# A helical minibinder against a MerR family regulator

The binder covered a mostly helical surface of a putative MerR family transcriptional regulator from Burkholderiales, where a tyrosine and nearby aliphatic side chains lay among charged residues. Structures and outcomes alike came from computation, not from any assay.

Target sequence: MATAMRIGELGRATGVDIETIRYYEKIGLLPAPARSDNGYRSYAQPHLERLAFIRHCRALDISLADVKRLLDFAAQPGADCGDIDRLIDAQLARARARLKSMRALERQLAALRARCHPGQVTGECGILHELIAAAHGEACACHRDAGADPAPTARRRGQVLAASPPYPLTRRPGP

Starting binder sequence: GKADMKRLRELEENFKQADELYEALKEFYSEKKAAGKLSPESSASLISLIRQARADRDQARRKLEAFRAALQ

Co-folded model of the target and the binder:
């Protein structure tokens, strides 16, 4: 198998930040590494495989508490898979709820897109008008009574819909 | 019912574990930051993990509170 690794090599191999690796050690999610003859932490293939598993579960939005439960169950010979089935069912339910939310967002964006006709100048574009109004808290033309309040700040309404994550959509946040 | 009490204990334990992980992570971050041992990259990674842990704890609390309310 692969030779022993230092924490930096393990981090590069798994894409997990070294301080996150150290935290996982502290909470027992990753077993303590051996020490080399020179006293450095020495990680092996099982550490790499466990970190890859943890990262995969986290990408599926499984909480660290649930990742720990999964690892604890996997360590038990003959463990009943029923608890694992229940965890996966819960994650399926969460995924389905997110899909429902994304479908609602899709419908919302489609409705906004339908207000803008090809050939309109910028000042007449329904999409641009609604985004500008949301940034200033003004009602869009489609609900005229919504202007009873002063324009809210852009962060209250436009930020939720128009704001991207702090990171570009074409790049993943750090590893 | 007996099933309700089992579920209540499960939700209480889930919240306790999520809260403990969140608090331990905040402490870990604070210790590393105070020691000057965080690169900008490591700080960003740990802050992202803290936000995730807080959300997990808050969700566990909401589930617990909703179940308690349903038992009344």
């Amino acid at each position: 198998m692969a030779t022993a690794m230092r924490i930096g090599e393990l981090g590069r191999a798994t894409g997990v930040d070294i301080e996150t690796i150290r935290y996982y050690e502290k909470i027992g999610l990753l077993p303590a590494p051996a020490r080399s003859d020179n006293g450095y932490r020495s990680y092996a293939q099982p550490h790499l495989e466990r970190l890859a598993f943890i990262r995969h579960c986290r990408a599926l939005d499984i909480s660290l508490a649930d990742v720990k439960r999964l690892l604890d169950f996997a360590a038990q010979p003959g463990a009943d898979c029923g608890d694992i089935d229940r965890l996966i069912d819960a994650q399926l339910a969460r995924a389905r709820a997110r899909l429902k939310s994304m479908r609602a967002l899709e419908r919302q964006l489609a409705a906004l897109r339908a207000r803008c006709h090809p050939g309109q100048v910028t000042g007449e574009c329904g999409i641009l008008h609604e985004l500008i109004a949301a940034a200033h808290g003004e009602a869009c033309a489609c609900h005229r009574d919504a202007g009873a309040d002063p324009a809210p700040t852009a962060r209250r309404r436009g930020q939720v819909l128009a704001a991207s994550p702090p990171y570009p959509l074409t790049r993943r946040p750090g590893p | 019912g007996k099933a309700d009490m089992k579920r209540l204990r499960e939700l209480e334990e889930n919240f306790k574990q999520a809260d403990e992980l969140y608090e331990a992570l905040k402490e870990f971050y604070s210790e590393k930051k105070a020691a000057g041992k965080l690169s900008p990259e490591s700080s960003a990674s740990l802050i992202s993990l803290i936000r995730q842990a807080r959300a997990d704890r808050d969700q566990a609390r909401r589930k617990l509170e909703a179940f308690r309310a349903a038992l009344q």

Both binder helices met target Tyr23. Helix 1 also reached target Lys26 and Ile27, while helix 2 ran from target Asp17 past Arg58 to Arg94. Each mutant was built on, and compared with, the best design so far, the incumbent.

## Target Arg58 and the Tyr23 helix

Q52D changed a helix 2 glutamine that lay against target Arg58 and hydrogen-bonded to it. The mutation was predicted to be beneficial and was kept. Asp52 formed a salt bridge with the arginine, so charge pairing probably helped, although binder Ser45 also gained a hydrogen bond to target Thr20.

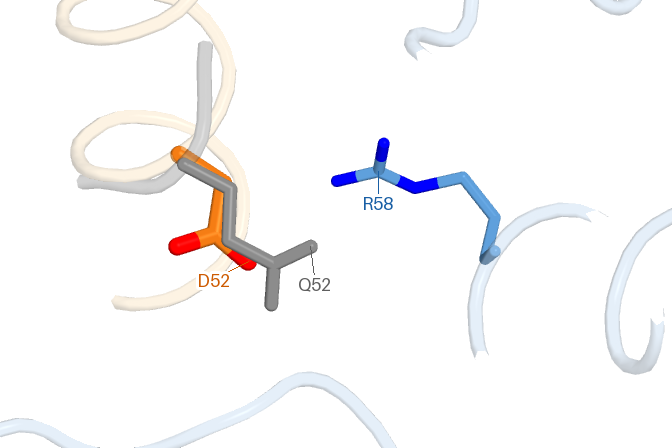
Q52D beside target Arg58, with the old side chain gray, the new one orange and target residues blue. Only one of the repeated predictions is pictured each time, with dashes for its possible hydrogen bonds; the text follows the consensus of the predictions, so the two can differ.

F28I+S42K altered both helices. Binder Phe28 had rested on target Arg22, Tyr23 and Lys26, while Ser42 hydrogen-bonded to target Asp17 and touched Glu19. The pair was computed to be strongly unfavorable. No reliable pose emerged, and this mutant alone could not separate losing the ring from introducing a long lysine.

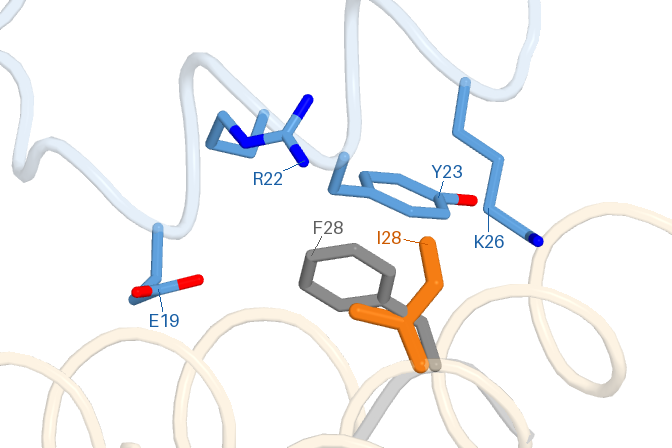
F28I overlaid on the earlier pose, with target Glu19, Arg22, Tyr23 and Lys26.

L49T replaced the helix 2 leucine that leaned on target Tyr23. This was a far poorer predicted binder, with no dependable placement. Threonine is shorter, polar and less suited to a helix, so it probably could not maintain the leucine's nonpolar contact with the ring.

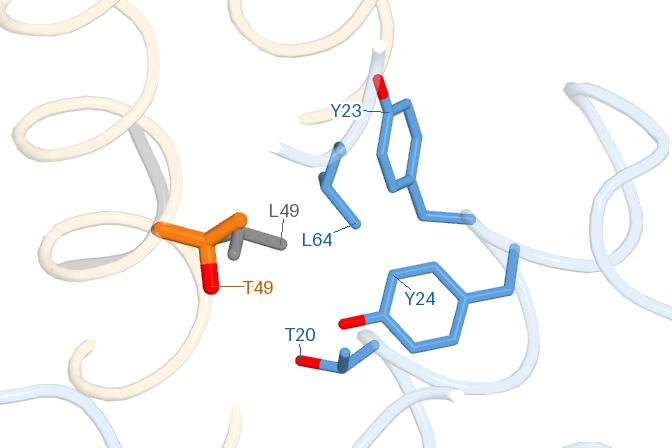
L49T overlaid on the earlier pose, with target Thr20, Tyr23, Tyr24 and Leu64.

L25A shortened another leucine touching target Tyr23, this time from helix 1. It was predicted to stabilize the complex and joined Q52D in the incumbent. Alanine still reached the tyrosine, suggesting that a methyl group sufficed and that leucine had been too bulky.

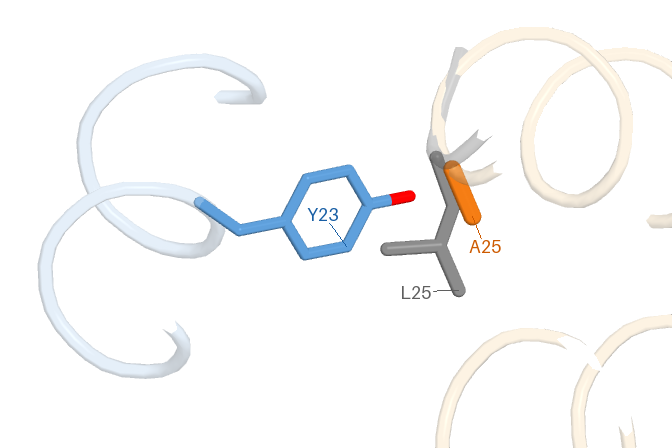
L25A beside target Tyr23.

In L21M+F28S+K32L+L46R, binder Leu21 had contacted target Ile27 and Ala65 and made a backbone hydrogen bond to Tyr23. Binder Phe28 had covered the Tyr23 helix, while Lys32 and Leu46 met target Glu19, the lysine through a salt bridge. The set was predicted to be severely deleterious and gave no trustworthy pose. Losing the ring or the charge pair may have contributed, but neither was isolated.

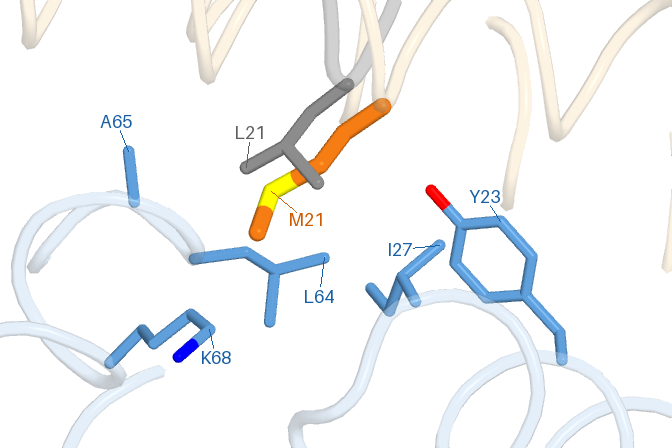
L21M among target Tyr23, Ile27, Leu64, Ala65 and Lys68.

S45E+L49F changed successive turns of helix 2. Ser45 had touched target Asp17 and hydrogen-bonded to Thr20, and binder Leu49 had lain against target Thr20 and Tyr23. The mutant was predicted to destabilize the complex greatly, leaving its placement uncertain. Repulsion from target Asp17 and crowding by the new ring were both plausible causes.

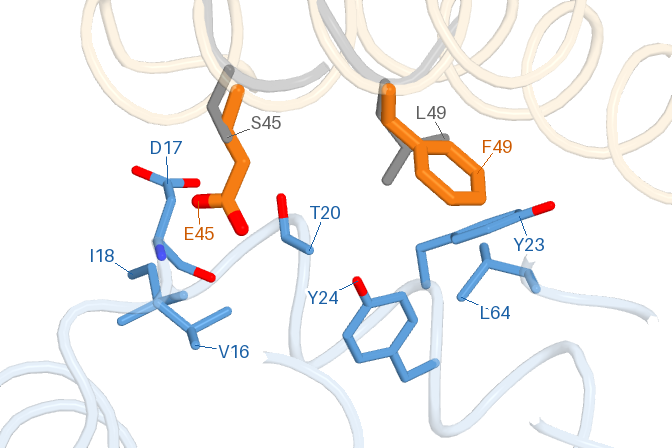
S45E+L49F overlaid on the earlier pose, near target Asp17, Thr20 and Tyr23.

## Along binder helix 1

R7K exchanged an arginine that sat near the like charge of target Arg86. The change was predicted to be neutral and was not kept. The pose shifted and Lys7 made no persistent contact, so any relief of repulsion apparently mattered little.

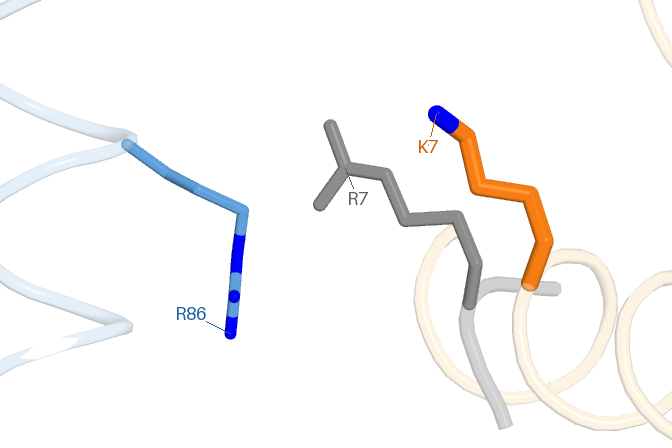
R7K with target Arg86.

F28I, now alone, removed the ring spanning target Arg22, Tyr23 and Lys26. It was computed to be unfavorable. Isoleucine kept the latter residues but lost Arg22, and the binder moved. Its Asn14 and Gln17 lost hydrogen bonds to target Arg69, its Ser42 switched from target Asp17 to Glu19, and its Ser45 gained a bond to Asp17. The broad ring probably helped set the pose. The larger penalty for F28I+S42K hinted that Lys42 added harm, although that mutant predated L25A.

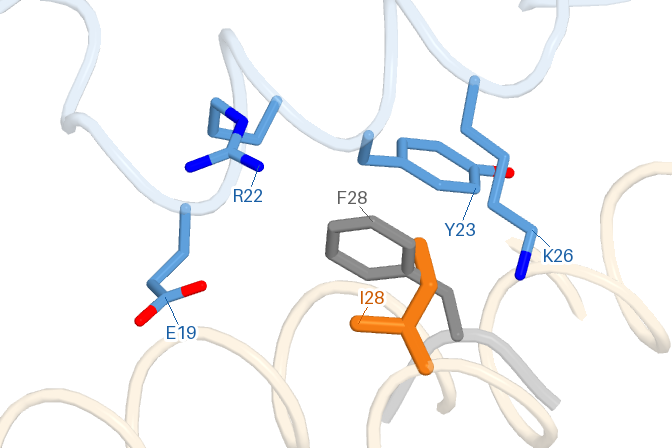
F28I with target Glu19, Arg22, Tyr23 and Lys26.

E10W+A25N+K32Y+E41N mixed peripheral and central positions. Binder Glu10 had been near target Asp83, Ala25 against target Tyr23, Lys32 paired with target Glu19, and Glu41 just grazing target Asp17. The result was a much poorer predicted binder that could not be placed reliably. A polar group against the tyrosine or the missing salt bridge could have been responsible.

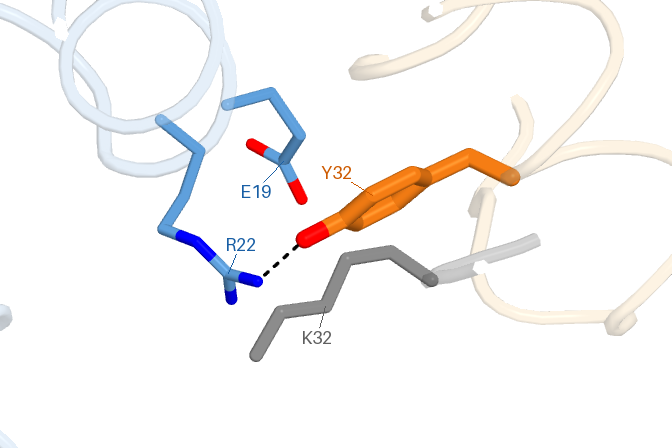
K32Y with target Glu19 and Arg22.

A25W+F28Y enlarged neighboring side chains that both touched target Tyr23. Together they were predicted to be highly deleterious, with no credible pose. Given the earlier gain from alanine, crowding by tryptophan seemed likely, though the added hydroxyl was never tested alone.

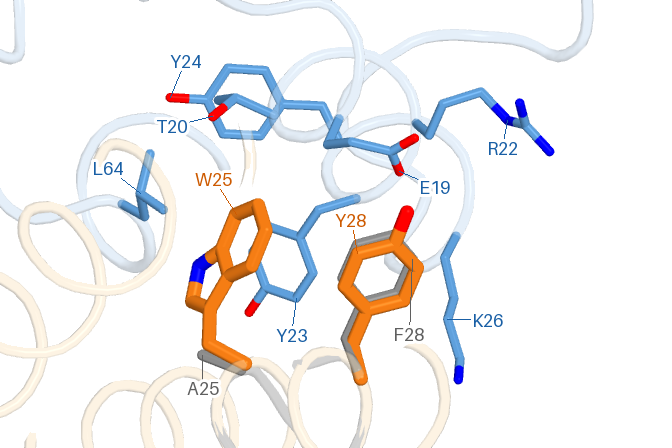
A25W+F28Y overlaid on the earlier pose, near target Glu19, Arg22, Tyr23 and Lys26.

L21D put a carboxylate where leucine had contacted target Ile27 and Ala65. The mutation was predicted to destabilize the complex. In a shifted pose, Asp21 kept the backbone hydrogen bond to target Tyr23 and paired with Lys68, but the nonpolar contacts disappeared. Binder Ala25 gained a backbone bond to target Tyr23, while binder Gln17 lost its bond to target Arg69. The salt bridge apparently did not repay the cost of bringing a charge to a hydrophobic patch.

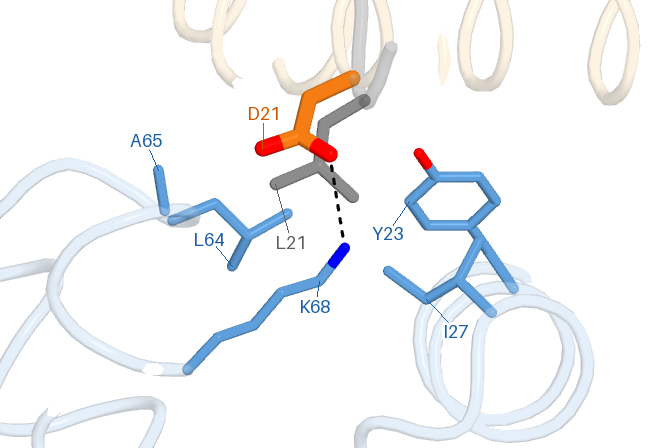
L21D among target Tyr23, Ile27, Ala65 and Lys68.

## Around target Leu64 and Tyr23

A18N+D56E changed a helix 1 alanine with no lasting contact and a helix 2 aspartate resting on target Ser63. The pair was computed to be favorable and entered the incumbent. Asn18 only brushed target Ser63 and Ala65. Glu56 retained target Ser63, added a salt bridge to Arg58 and hydrogen-bonded to the Leu64 backbone. Glutamate's extra reach offered a plausible explanation, but neither mutation was tested separately.

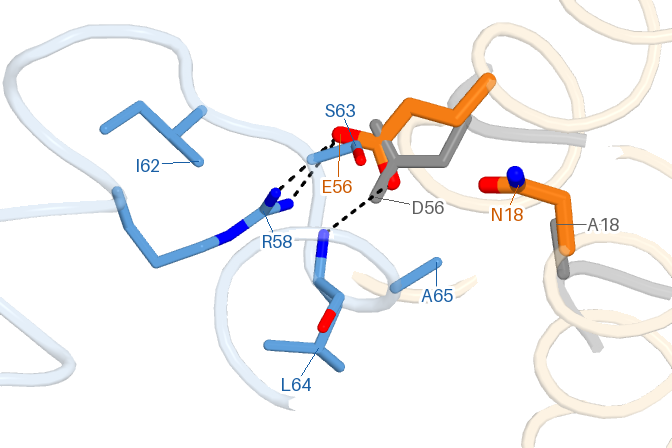
A18N+D56E with target Arg58, Ser63, Leu64 and Ala65.

A25G+F28L+S45N+L46E altered binder Ala25 and Phe28 on target Tyr23, Ser45 beside target Asp17 and Thr20, and Leu46 against target Glu19. This combination was predicted to destabilize the complex severely, and no convincing pose remained. Glycine could have loosened helix 1, leucine offered less surface than the ring, and Glu46 may have repelled target Glu19.

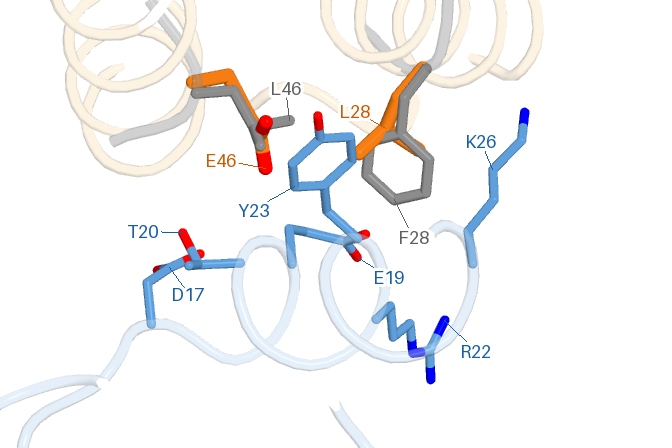
F28L and L46E overlaid on the earlier pose, near target Glu19, Arg22, Tyr23 and Lys26.

L21N+D52Q+A53L+K63E changed binder Leu21, then touching target Leu64 and Ala65, and Asp52, paired with target Arg58. Binder Ala53 and Lys63 had no consistent partners. The mutant was a better predicted binder and became the incumbent.

Leu53 now nestled against target Tyr23 and Leu64, and Glu63 formed a salt bridge with target Arg94. Asn21 kept only the backbone bond to target Tyr23, while Gln52 returned to hydrogen bonding with target Arg58. Binder Asn14, Gln17 and Phe28 gained packing against target Arg69, Ala65 and Glu19, respectively, and Ser45 lost its bond to target Thr20. The new hydrophobic contact and charge pair may have outweighed the losses, particularly with Glu56 already supplying an acid for target Arg58, but no single mutation could be credited.

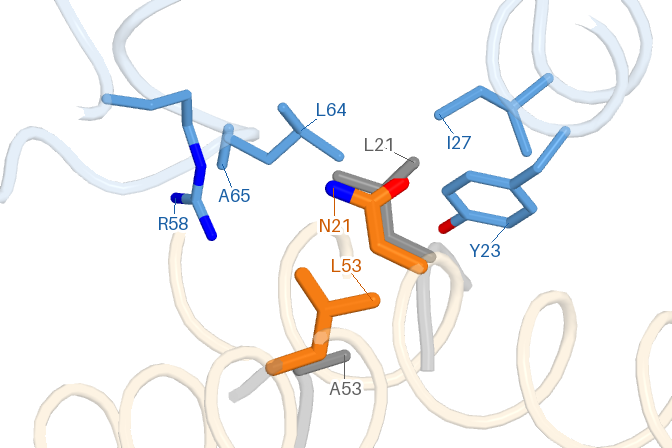
L21N and A53L with target Tyr23, Ile27, Arg58, Leu64 and Ala65.

## The polar rim

S45H enlarged the serine lying against target Asp17. It was predicted to be neutral, so serine stayed. Histidine preserved the contact, suggesting some room at this edge, while binder Glu10 came near the like charge of target Asp83.

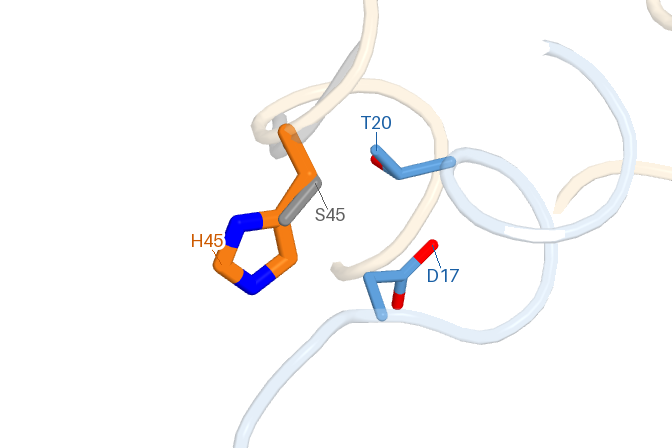
S45H with target Asp17 and Thr20.

N21F+E31D+K37E+S45A involved both helices and their connecting loop. Binder Asn21 had made the backbone bond to target Tyr23, and Glu31 a salt bridge to target Lys26. Binder Lys37 had skimmed target Glu19, and Ser45 had touched target Asp17. The set was computed to be very unfavorable and yielded no reliable pose. Possible causes included bulk at position 21, a shortened acid at 31 and new negative charge near target Glu19.

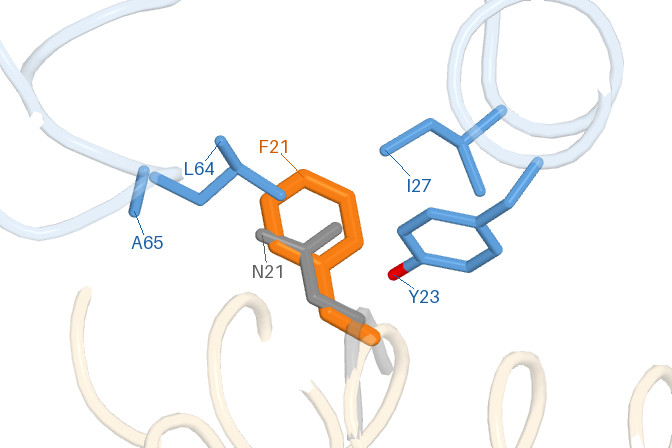
N21F overlaid on the earlier pose, with target Tyr23, Ile27, Leu64 and Ala65.

N14R replaced a helix 1 asparagine that lay against target Arg69 and hydrogen-bonded to it. The predicted effect was neutral, and the incumbent stood. Arg14 formed a salt bridge with target Asp66 but approached Arg94, and binder Glu10 again neared target Asp83. The new attraction may have been offset by repulsion and the lost hydrogen bond.

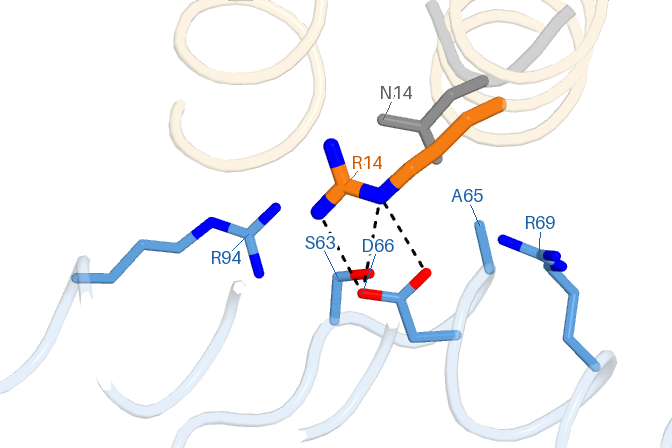
N14R with target Asp66, Arg69 and Arg94.

## The interface as a whole

The best design was the one produced by L21N+D52Q+A53L+K63E. It was a far better predicted binder than the start, from which it differed by A18N+L21N+L25A+A53L+D56E+K63E, position 52 having reverted to glutamine.

Final binder sequence: GKADMKRLRELEENFKQNDENYEAAKEFYSEKKAAGKLSPESSASLISLIRQLRAERDQARRELEAFRAALQ

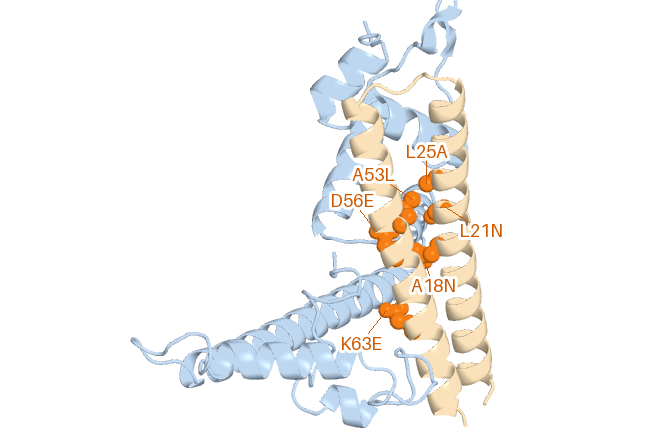
The final complex, with the target pale blue, the binder pale orange and side chains that differ from the start as orange spheres.

The predictions favored a closely fitted nonpolar surface around target Tyr23: a small alanine at binder position 25, phenylalanine at 28 and leucine at 49. Leucine at 53 extended that surface to target Leu64, though it was tested only in combination.

Around this center, the favored designs matched the target's charges, with an acid at binder position 52 or 56 for Arg58, glutamate at 63 for Arg94, glutamate at 31 for Lys26 and lysine at 32 for Glu19. Of these, only the acid at 52 was tested alone. Binder positions 7, 14 and 45 tolerated their single mutations without gain. The predictions argued against aspartate at 21, isoleucine at 28 and threonine at 49 and, less directly, against bulk at 25 or charged side chains at 42, 45 and 46.